The target is a DUF6455 domain-containing protein from Rhodobacterales.

Target sequence: MPIDFSVRPLGDPMHHFWLAQSMAKATGVDLVGAMQGGRIAQQDWADMITHCRGCAWAEGCAHWLDAQESGMADVPSDCVNAAVFTGLKT

Starting nanobody, numbered sequentially along the chain: EVQLVESGGGLVQPGGSLRLSCAASDYIFSDNLLGWYRQAPGKGREFVAAIDFVGPTLYADSVKGRFTISRDNSKNTVYLQMNSLRAEDTAVYYCAAFDREDYYDDYWGQGTQVTVSS

Predicted starting complex, target first:
């Protein structure tokens, strides 16, 4: 009997908060500036974190981040928030 | 060694307010994600709120609009202002810190009891 792959436990909110922030830092996204400039609201940030909590690549993401120099990377396509981060890069 | 010490818990009537504090006893604050979890009797640990060093926040849906997380980096302290308290907010509240340098290292306080009862 196949398992319903659309239903699985969400990851821990603080761990995924950490992953999303680290992704912004590693890829040069100025998250604070985007929020202060109104490009991303608190609810949009909360939605990104919730989306990240469903990511099947969380351990890979952590290892990838561990290898990065700050601000130099392109947003990896494996990141579930890749489109959002790419849109915020300026 | 990092220690997190919670304070400010107590007994309060429904509709009341409490302010929880969490002081870090060592240097952990400047690069860490800090937050609050809670655990009611017979239930699993539940996320409440988190705050980044530079200010972005996240709240559980159950507390949005009622709880406010803040931090004072000069005092190595994070706060949880709890307003409009309800019986279902009764729990032990834990401060948590996640180390920016190690995704798998987390630190927890001993907890402070919050009881909302008439």
């Amino acid at each position: 009997m196949p398992i319903d792959f659309s239903v699985r436990p969400l990851g821990d909110p603080m761990h995924h908060f950490w992953l999303a922030q680290s992704m912004a830092k590693a890829t040069g996204v100025d998250l604070v500036g985007a929020m202060q400039g109104g490009r991303i609201a608190q609810q949009d940030w909360a939605d990104m974190i919730t989306h990240c909590r469903g990511c099947a690549w969380a351990e890979g993401c952590a290892h990838w981040l561990d290898a990065q120099e700050s601000g130099m990377a392109d947003v990896p396509s494996d990141c579930v928030n890749a489109a959002v981060f790419t849109g915020l890069k300026t | 060694e990092v220690q997190l010490v919670e304070s400010g818990g107590g007994l309060v009537q429904p509709g009341g307010s409490l302010r929880l504090s969490c002081a870090a006893s060592d240097y952990i604050f400047s690069d860490n994600l800090l937050g609050w979890y809670r655990q009611a009797p017979g239930k699993g640990r539940e996320f409440v709120a988190a705050i980044d060093f530079v200010g972005p926040t996240l709240y559980a849906d159950s507390v949005k609009g009622r709880f406010t997380i803040s931090r004072d980096n000069s005092k190595n302290t994070v706060y949880l202002q709890m307003n409009s308290l309800r019986a279902e907010d009764t729990a032990v509240y834990y401060c948590a810190a996640f180390d920016r340098e190690d995704y798998y290292d987390d630190y927890w306080g001993q907890g402070t009891q919050v009881t909302v009862s008439s």

All structures and binding effects described here are computed, and none has been measured.

## D99R

Q: What happens when the binder's CDR3 swaps an acid for a base through D99R?

A: Predicted binding is essentially unchanged, so the starting design remains the reference, the best design so far. D99 hydrogen-bonds to target W18 through a backbone contact, whereas arginine only grazes it. That bond appears dispensable.

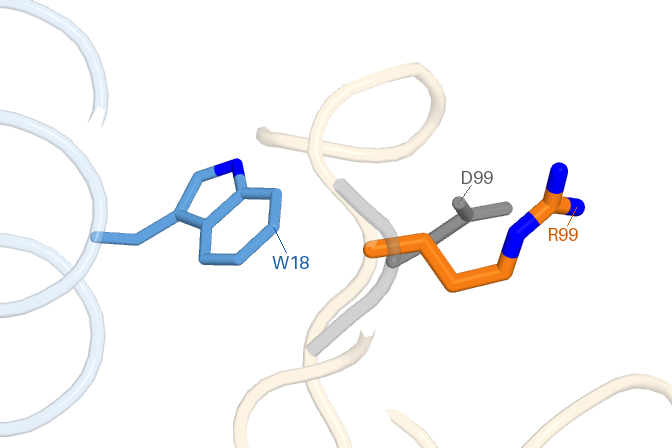
D99R beside target W18, with the old side chain gray, the new one orange and target residues blue. The close-ups each come from a single predicted structure, whose polar contacts are dashed; only those that persist from model to model count as bonds in the text.

## F98H

Q: How does F98H, a more polar ring in CDR3, fare?

A: It is predicted to leave binding about level and is not kept. Histidine retains phenylalanine's contacts with target M14 and H15 and adds W18, while binder D106 gains a hydrogen bond to H15. More contacts need not mean a better design.

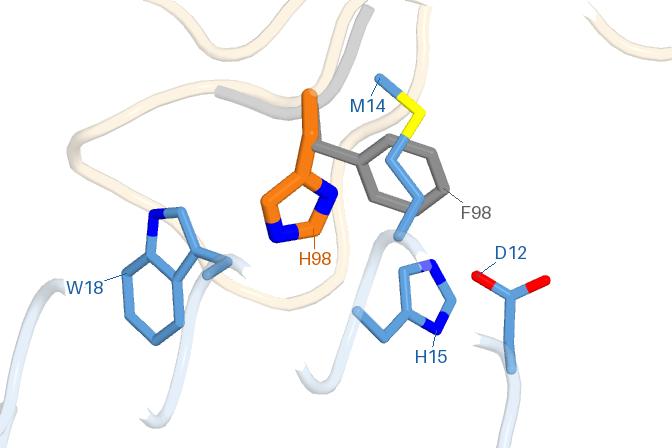
F98H with target D12, M14, H15 and W18.

## D106F

Q: What does D106F do near the end of CDR3?

A: This edit is predicted to improve binding, and the variant becomes the reference. Aspartate only brushes target H15, but phenylalanine lies against D12, M14 and H15. The ring probably helps by covering this patch and removing a negative charge near target D12. The gain comes despite shifts elsewhere: binder F98 trades M14 for W18, and D99 loses its hydrogen bond.

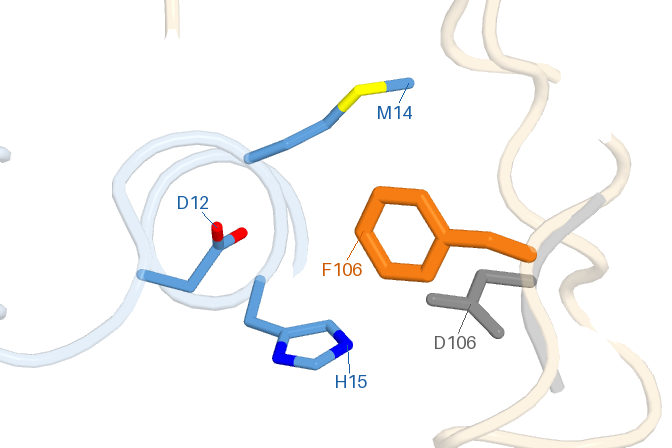
D106F with target D12, M14 and H15.

## P56I

Q: What follows from replacing a CDR2 proline through P56I?

A: Binding is predicted to improve, and I56 is carried forward. Proline touches target F17, M35 and W45. Isoleucine keeps all three and reaches L31 and V32 as well, suggesting that its branched side chain fills this hydrophobic pocket more completely.

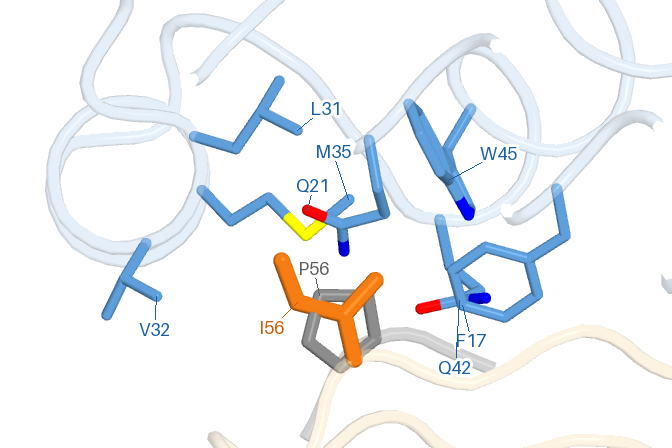
P56I with target F17, Q21, L31, V32, M35, Q42 and W45.

## D52N

Q: Does D52N, an acid-to-amide edit in CDR2, matter?

A: The edit is predicted to improve binding and joins the reference. Both residues rest against target F17 and hydrogen-bond to Q21, and binder I56 even loses touch with target V32, so the contacts do not explain the gain. A neutral amide may be easier to bury beside an aromatic ring.

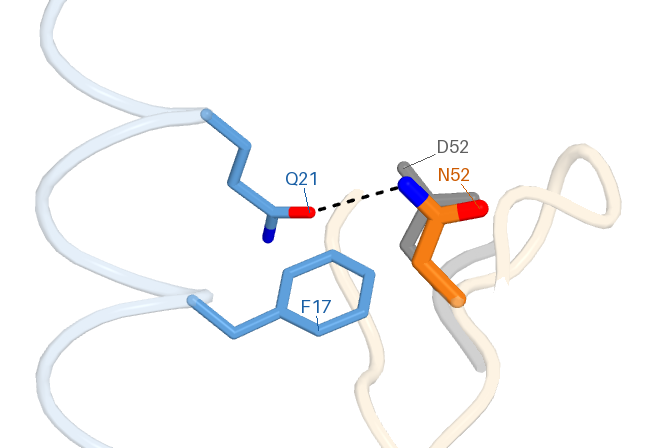
D52N with target F17 and Q21.

## L33I

Q: What about L33I, which moves a side-chain branch in CDR1?

A: No clear change in binding is predicted, and L33 stays. Isoleucine preserves leucine's contacts with target M14, F17 and W18 and adds Q21, though binder T57 loses a hydrogen bond to target Q42. Either shape seems to suit this hydrophobic surface.

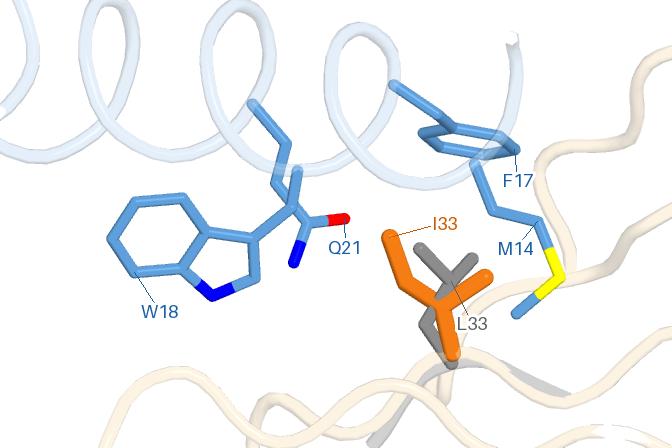
L33I with target M14, F17, W18 and Q21.

## L33S

Q: How does L33S, a small polar residue at the same position, compare?

A: It is predicted to impair binding severely and is discarded. Serine still touches target F17 and hydrogen-bonds to Q21, but loses M14 and W18. Binder D31 also loses its salt bridge to target K25. Since isoleucine is tolerated, the likely requirement is hydrophobic bulk, which one hydrogen bond cannot replace.

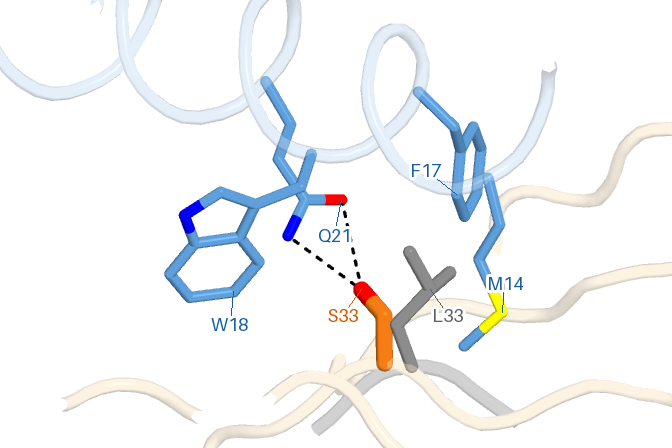
L33S with target M14, F17, W18 and Q21.

## G35D

Q: What comes of giving a CDR1 glycine a side chain through G35D?

A: The prediction is impaired binding, so the binder keeps G35. Glycine hardly meets target M14, while aspartate presses against it, and binder F47 and A50 lose their M14 contacts. The acid probably crowds the methionine and places a charge in nonpolar surroundings.

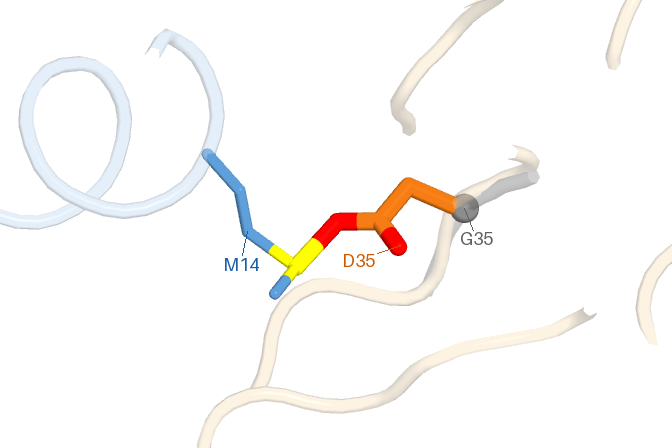
G35D beside target M14.

## F98I

Q: What is the effect of removing a CDR3 ring with F98I?

A: Binding is predicted to hold steady, and F98 remains. Phenylalanine touches target H15 and W18 in this reference, while isoleucine touches M14 and W18. Binder F47 loses M14. An aromatic ring appears optional at position 98.

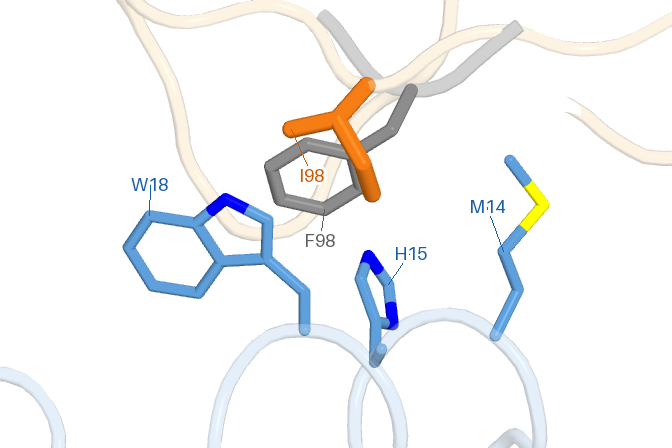
F98I with target M14, H15 and W18.

## I56Y

Q: How does CDR2 respond to the larger side chain of I56Y?

A: This variant is predicted to impair binding, and I56 is retained. Tyrosine keeps target M35 and W45, adds I40, A41 and Q42, and hydrogen-bonds to the backbone of M35 and I40. However, it gives up F17. The long, polar-tipped ring may fit the hydrophobic pocket less well than compact isoleucine.

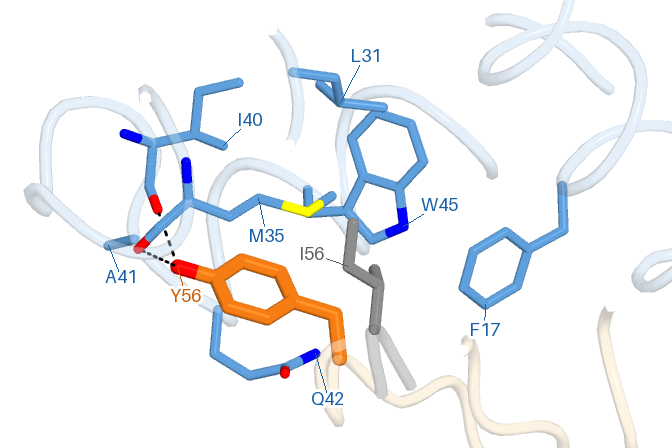
I56Y with target F17, L31, M35, I40, A41, Q42 and W45.

## A50V

Q: What does a little more bulk in CDR2, from A50V, do?

A: Predicted binding stays much the same, so A50 is kept. Both residues touch target M14 and F17. Binder F98 gains M14 as F47 loses it, which suggests that valine mostly redistributes the packing.

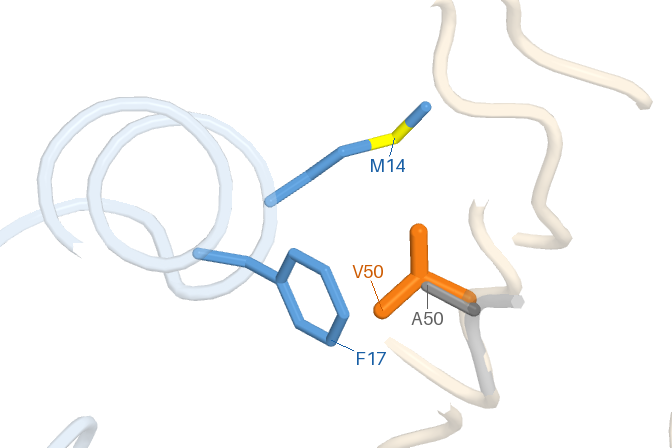
A50V with target M14 and F17.

## F106Y

Q: Does adding a hydroxyl in CDR3 through F106Y make a difference?

A: The predicted effect on binding is neutral, and F106 stays. Tyrosine still lies against target D12 and M14, and it hydrogen-bonds to D12 and the H15 backbone. Binder Y103 meanwhile loses a backbone hydrogen bond with H15. The new bonds may merely offset that loss and the cost of shedding water.

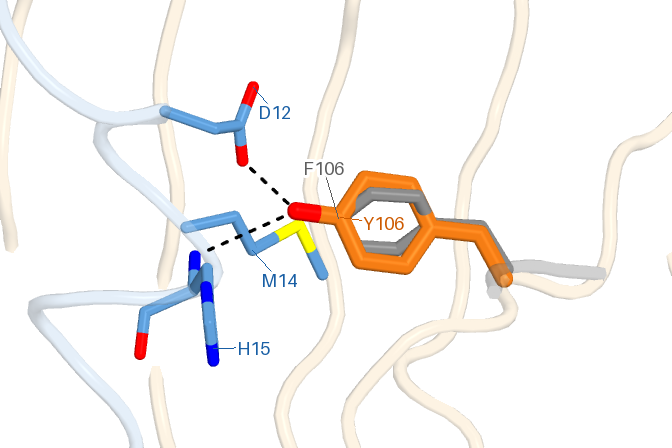
F106Y with target D12, M14 and H15.

## D31T

Q: What happens when D31T takes a charge out of CDR1?

A: Binding is predicted to be about equal, and the reference stands. Aspartate makes a salt bridge with target K25 and a backbone hydrogen bond with Q21. Threonine makes neither and only skims W18, so these polar links seem to contribute little overall.

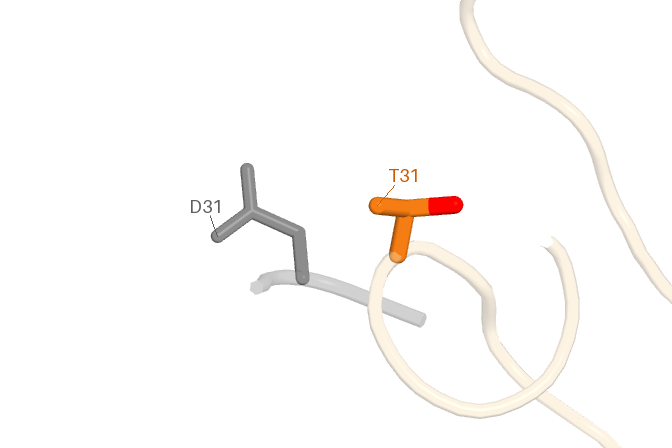
D31T, with the old binder laid onto the new pose and no target residue close enough to draw.

## F106W

Q: How does the double ring of F106W fare in CDR3?

A: It is predicted neither to improve nor to impair binding, and is set aside. Tryptophan covers target D12 and M14 but loses phenylalanine's H15 contact. All three aromatics perform alike here, consistent with coverage of D12 and M14 mattering more than the particular ring.

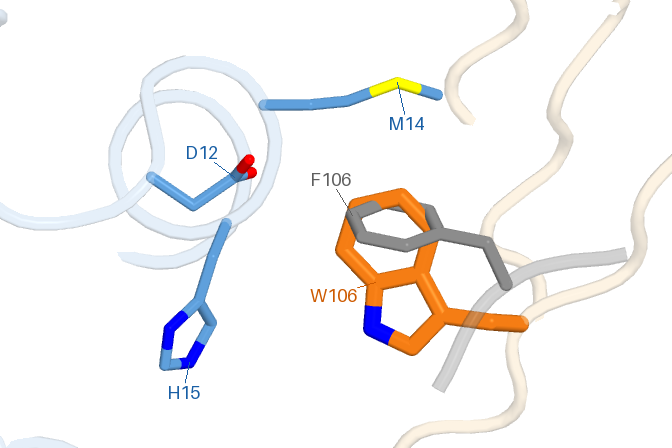
F106W with target D12, M14 and H15.

## D31L

Q: And D31L, which puts a hydrophobic residue into CDR1?

A: Predicted binding hardly moves, and the binder retains D31. Leucine forfeits the links to target Q21 and K25 and finds no lasting partner. As with threonine, losing them seems to cost little, perhaps because water competes for such interactions.

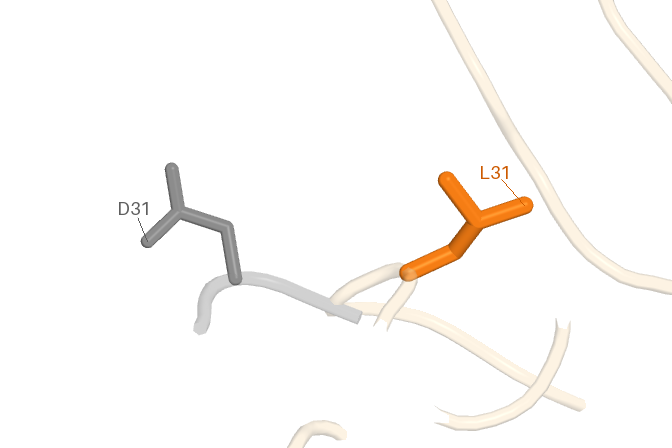
D31L, with the old binder overlaid on the new pose and no target residue near enough to show.

## L34F

Q: What does enlarging a CDR1 side chain through L34F do?

A: No appreciable binding change is predicted, so L34 stays. Both residues make only glancing contact with target M14. This position probably faces the nanobody's core, where extra bulk offers the target little.

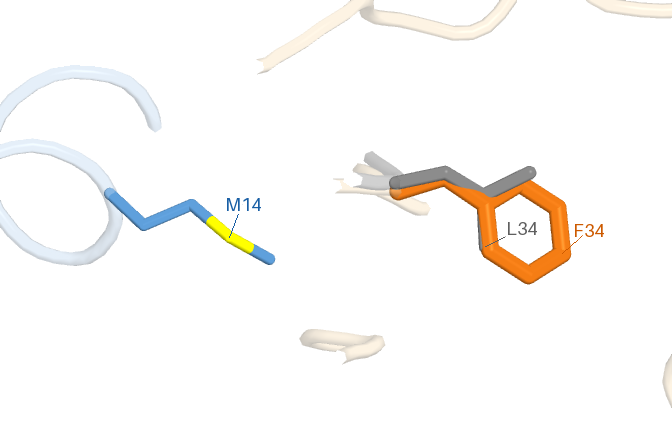
L34F near target M14.

## D99Q, E101R and D102G

Q: What happens when D99Q, E101R and D102G change CDR3 together?

A: The combination is predicted to improve binding, and all three edits enter the reference. None of these positions holds a steady target contact before or after. Elsewhere, binder R100 gains a salt bridge to target D66 and F98 regains M14, while D31 loses K25 and Y103 loses H15 and A62. Replacing three acids may reshape the loop or ease its approach to D66, but no single edit can be credited.

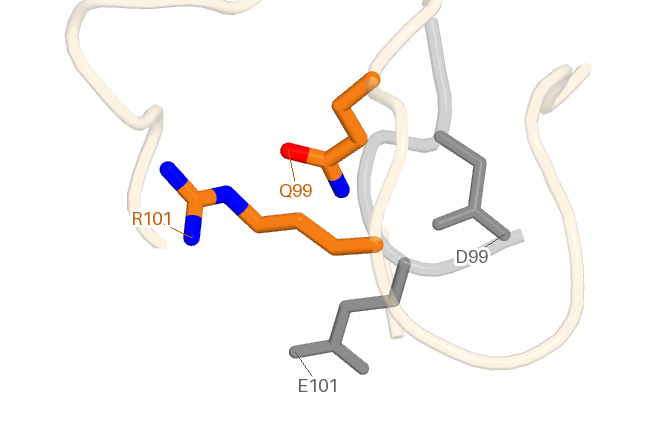
D99Q and E101R, with no target residue close enough to draw.

## F53I, V54L and F98Y

Q: What results from combining F53I and V54L in CDR2 with F98Y in CDR3?

A: Binding is predicted to remain comparable, and none is adopted. Position 53 stays clear of the target, and position 54 touches target V32 with either residue. Y98 keeps target H15 and W18 and adds a hydrogen bond to H15, but loses M14. The individual effects could be small or could cancel.

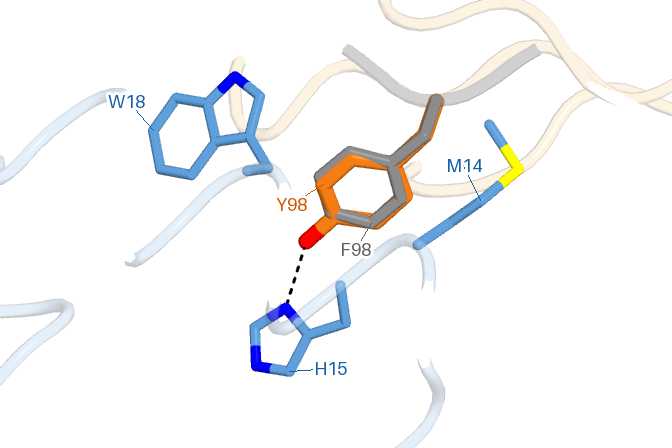
F98Y with target M14, H15 and W18.

## The resulting design

The best design carries D52N, P56I, D99Q, E101R, D102G and D106F. It is predicted to bind far better than the start, with a confidently modelled interface.

Final sequence: EVQLVESGGGLVQPGGSLRLSCAASDYIFSDNLLGWYRQAPGKGREFVAAINFVGITLYADSVKGRFTISRDNSKNTVYLQMNSLRAEDTAVYYCAAFQRRGYYDFYWGQGTQVTVSS

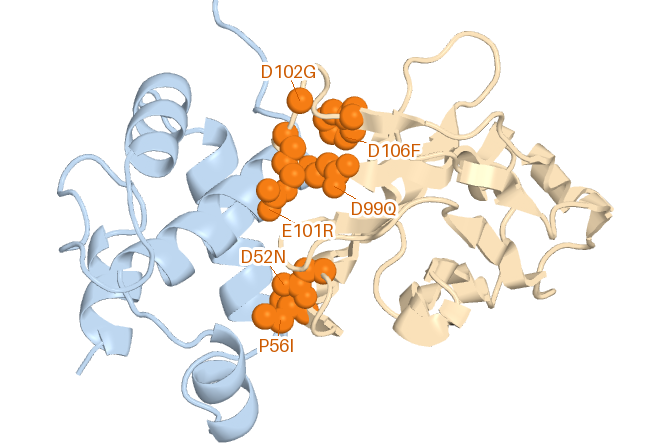
The final complex, with the target pale blue, the binder pale orange and side chains that differ from the start as orange spheres.

## What this target wants

The predictions favor hydrophobic coverage of target M14, F17 and W18. Binder position 33 is central and calls for leucine or isoleucine, with A50, L58 and a tolerant position 98 nearby. Position 56 does best with isoleucine against target F17, L31, M35 and W45, and position 106 with an aromatic ring over D12 and M14.

Asparagine is favored over aspartate at binder position 52, beside target Q21, as is the less acidic CDR3 in which R100 pairs with target D66. Binder Y37, T57 and K64 hydrogen-bond to target D12, Q42 and Q43 respectively, though no variant edits them.

The predictions argue against serine at binder position 33, aspartate at 35 and tyrosine at 56. Extra hydrogen bonds alone bring no clear predicted gain, especially where they come at the expense of hydrophobic packing.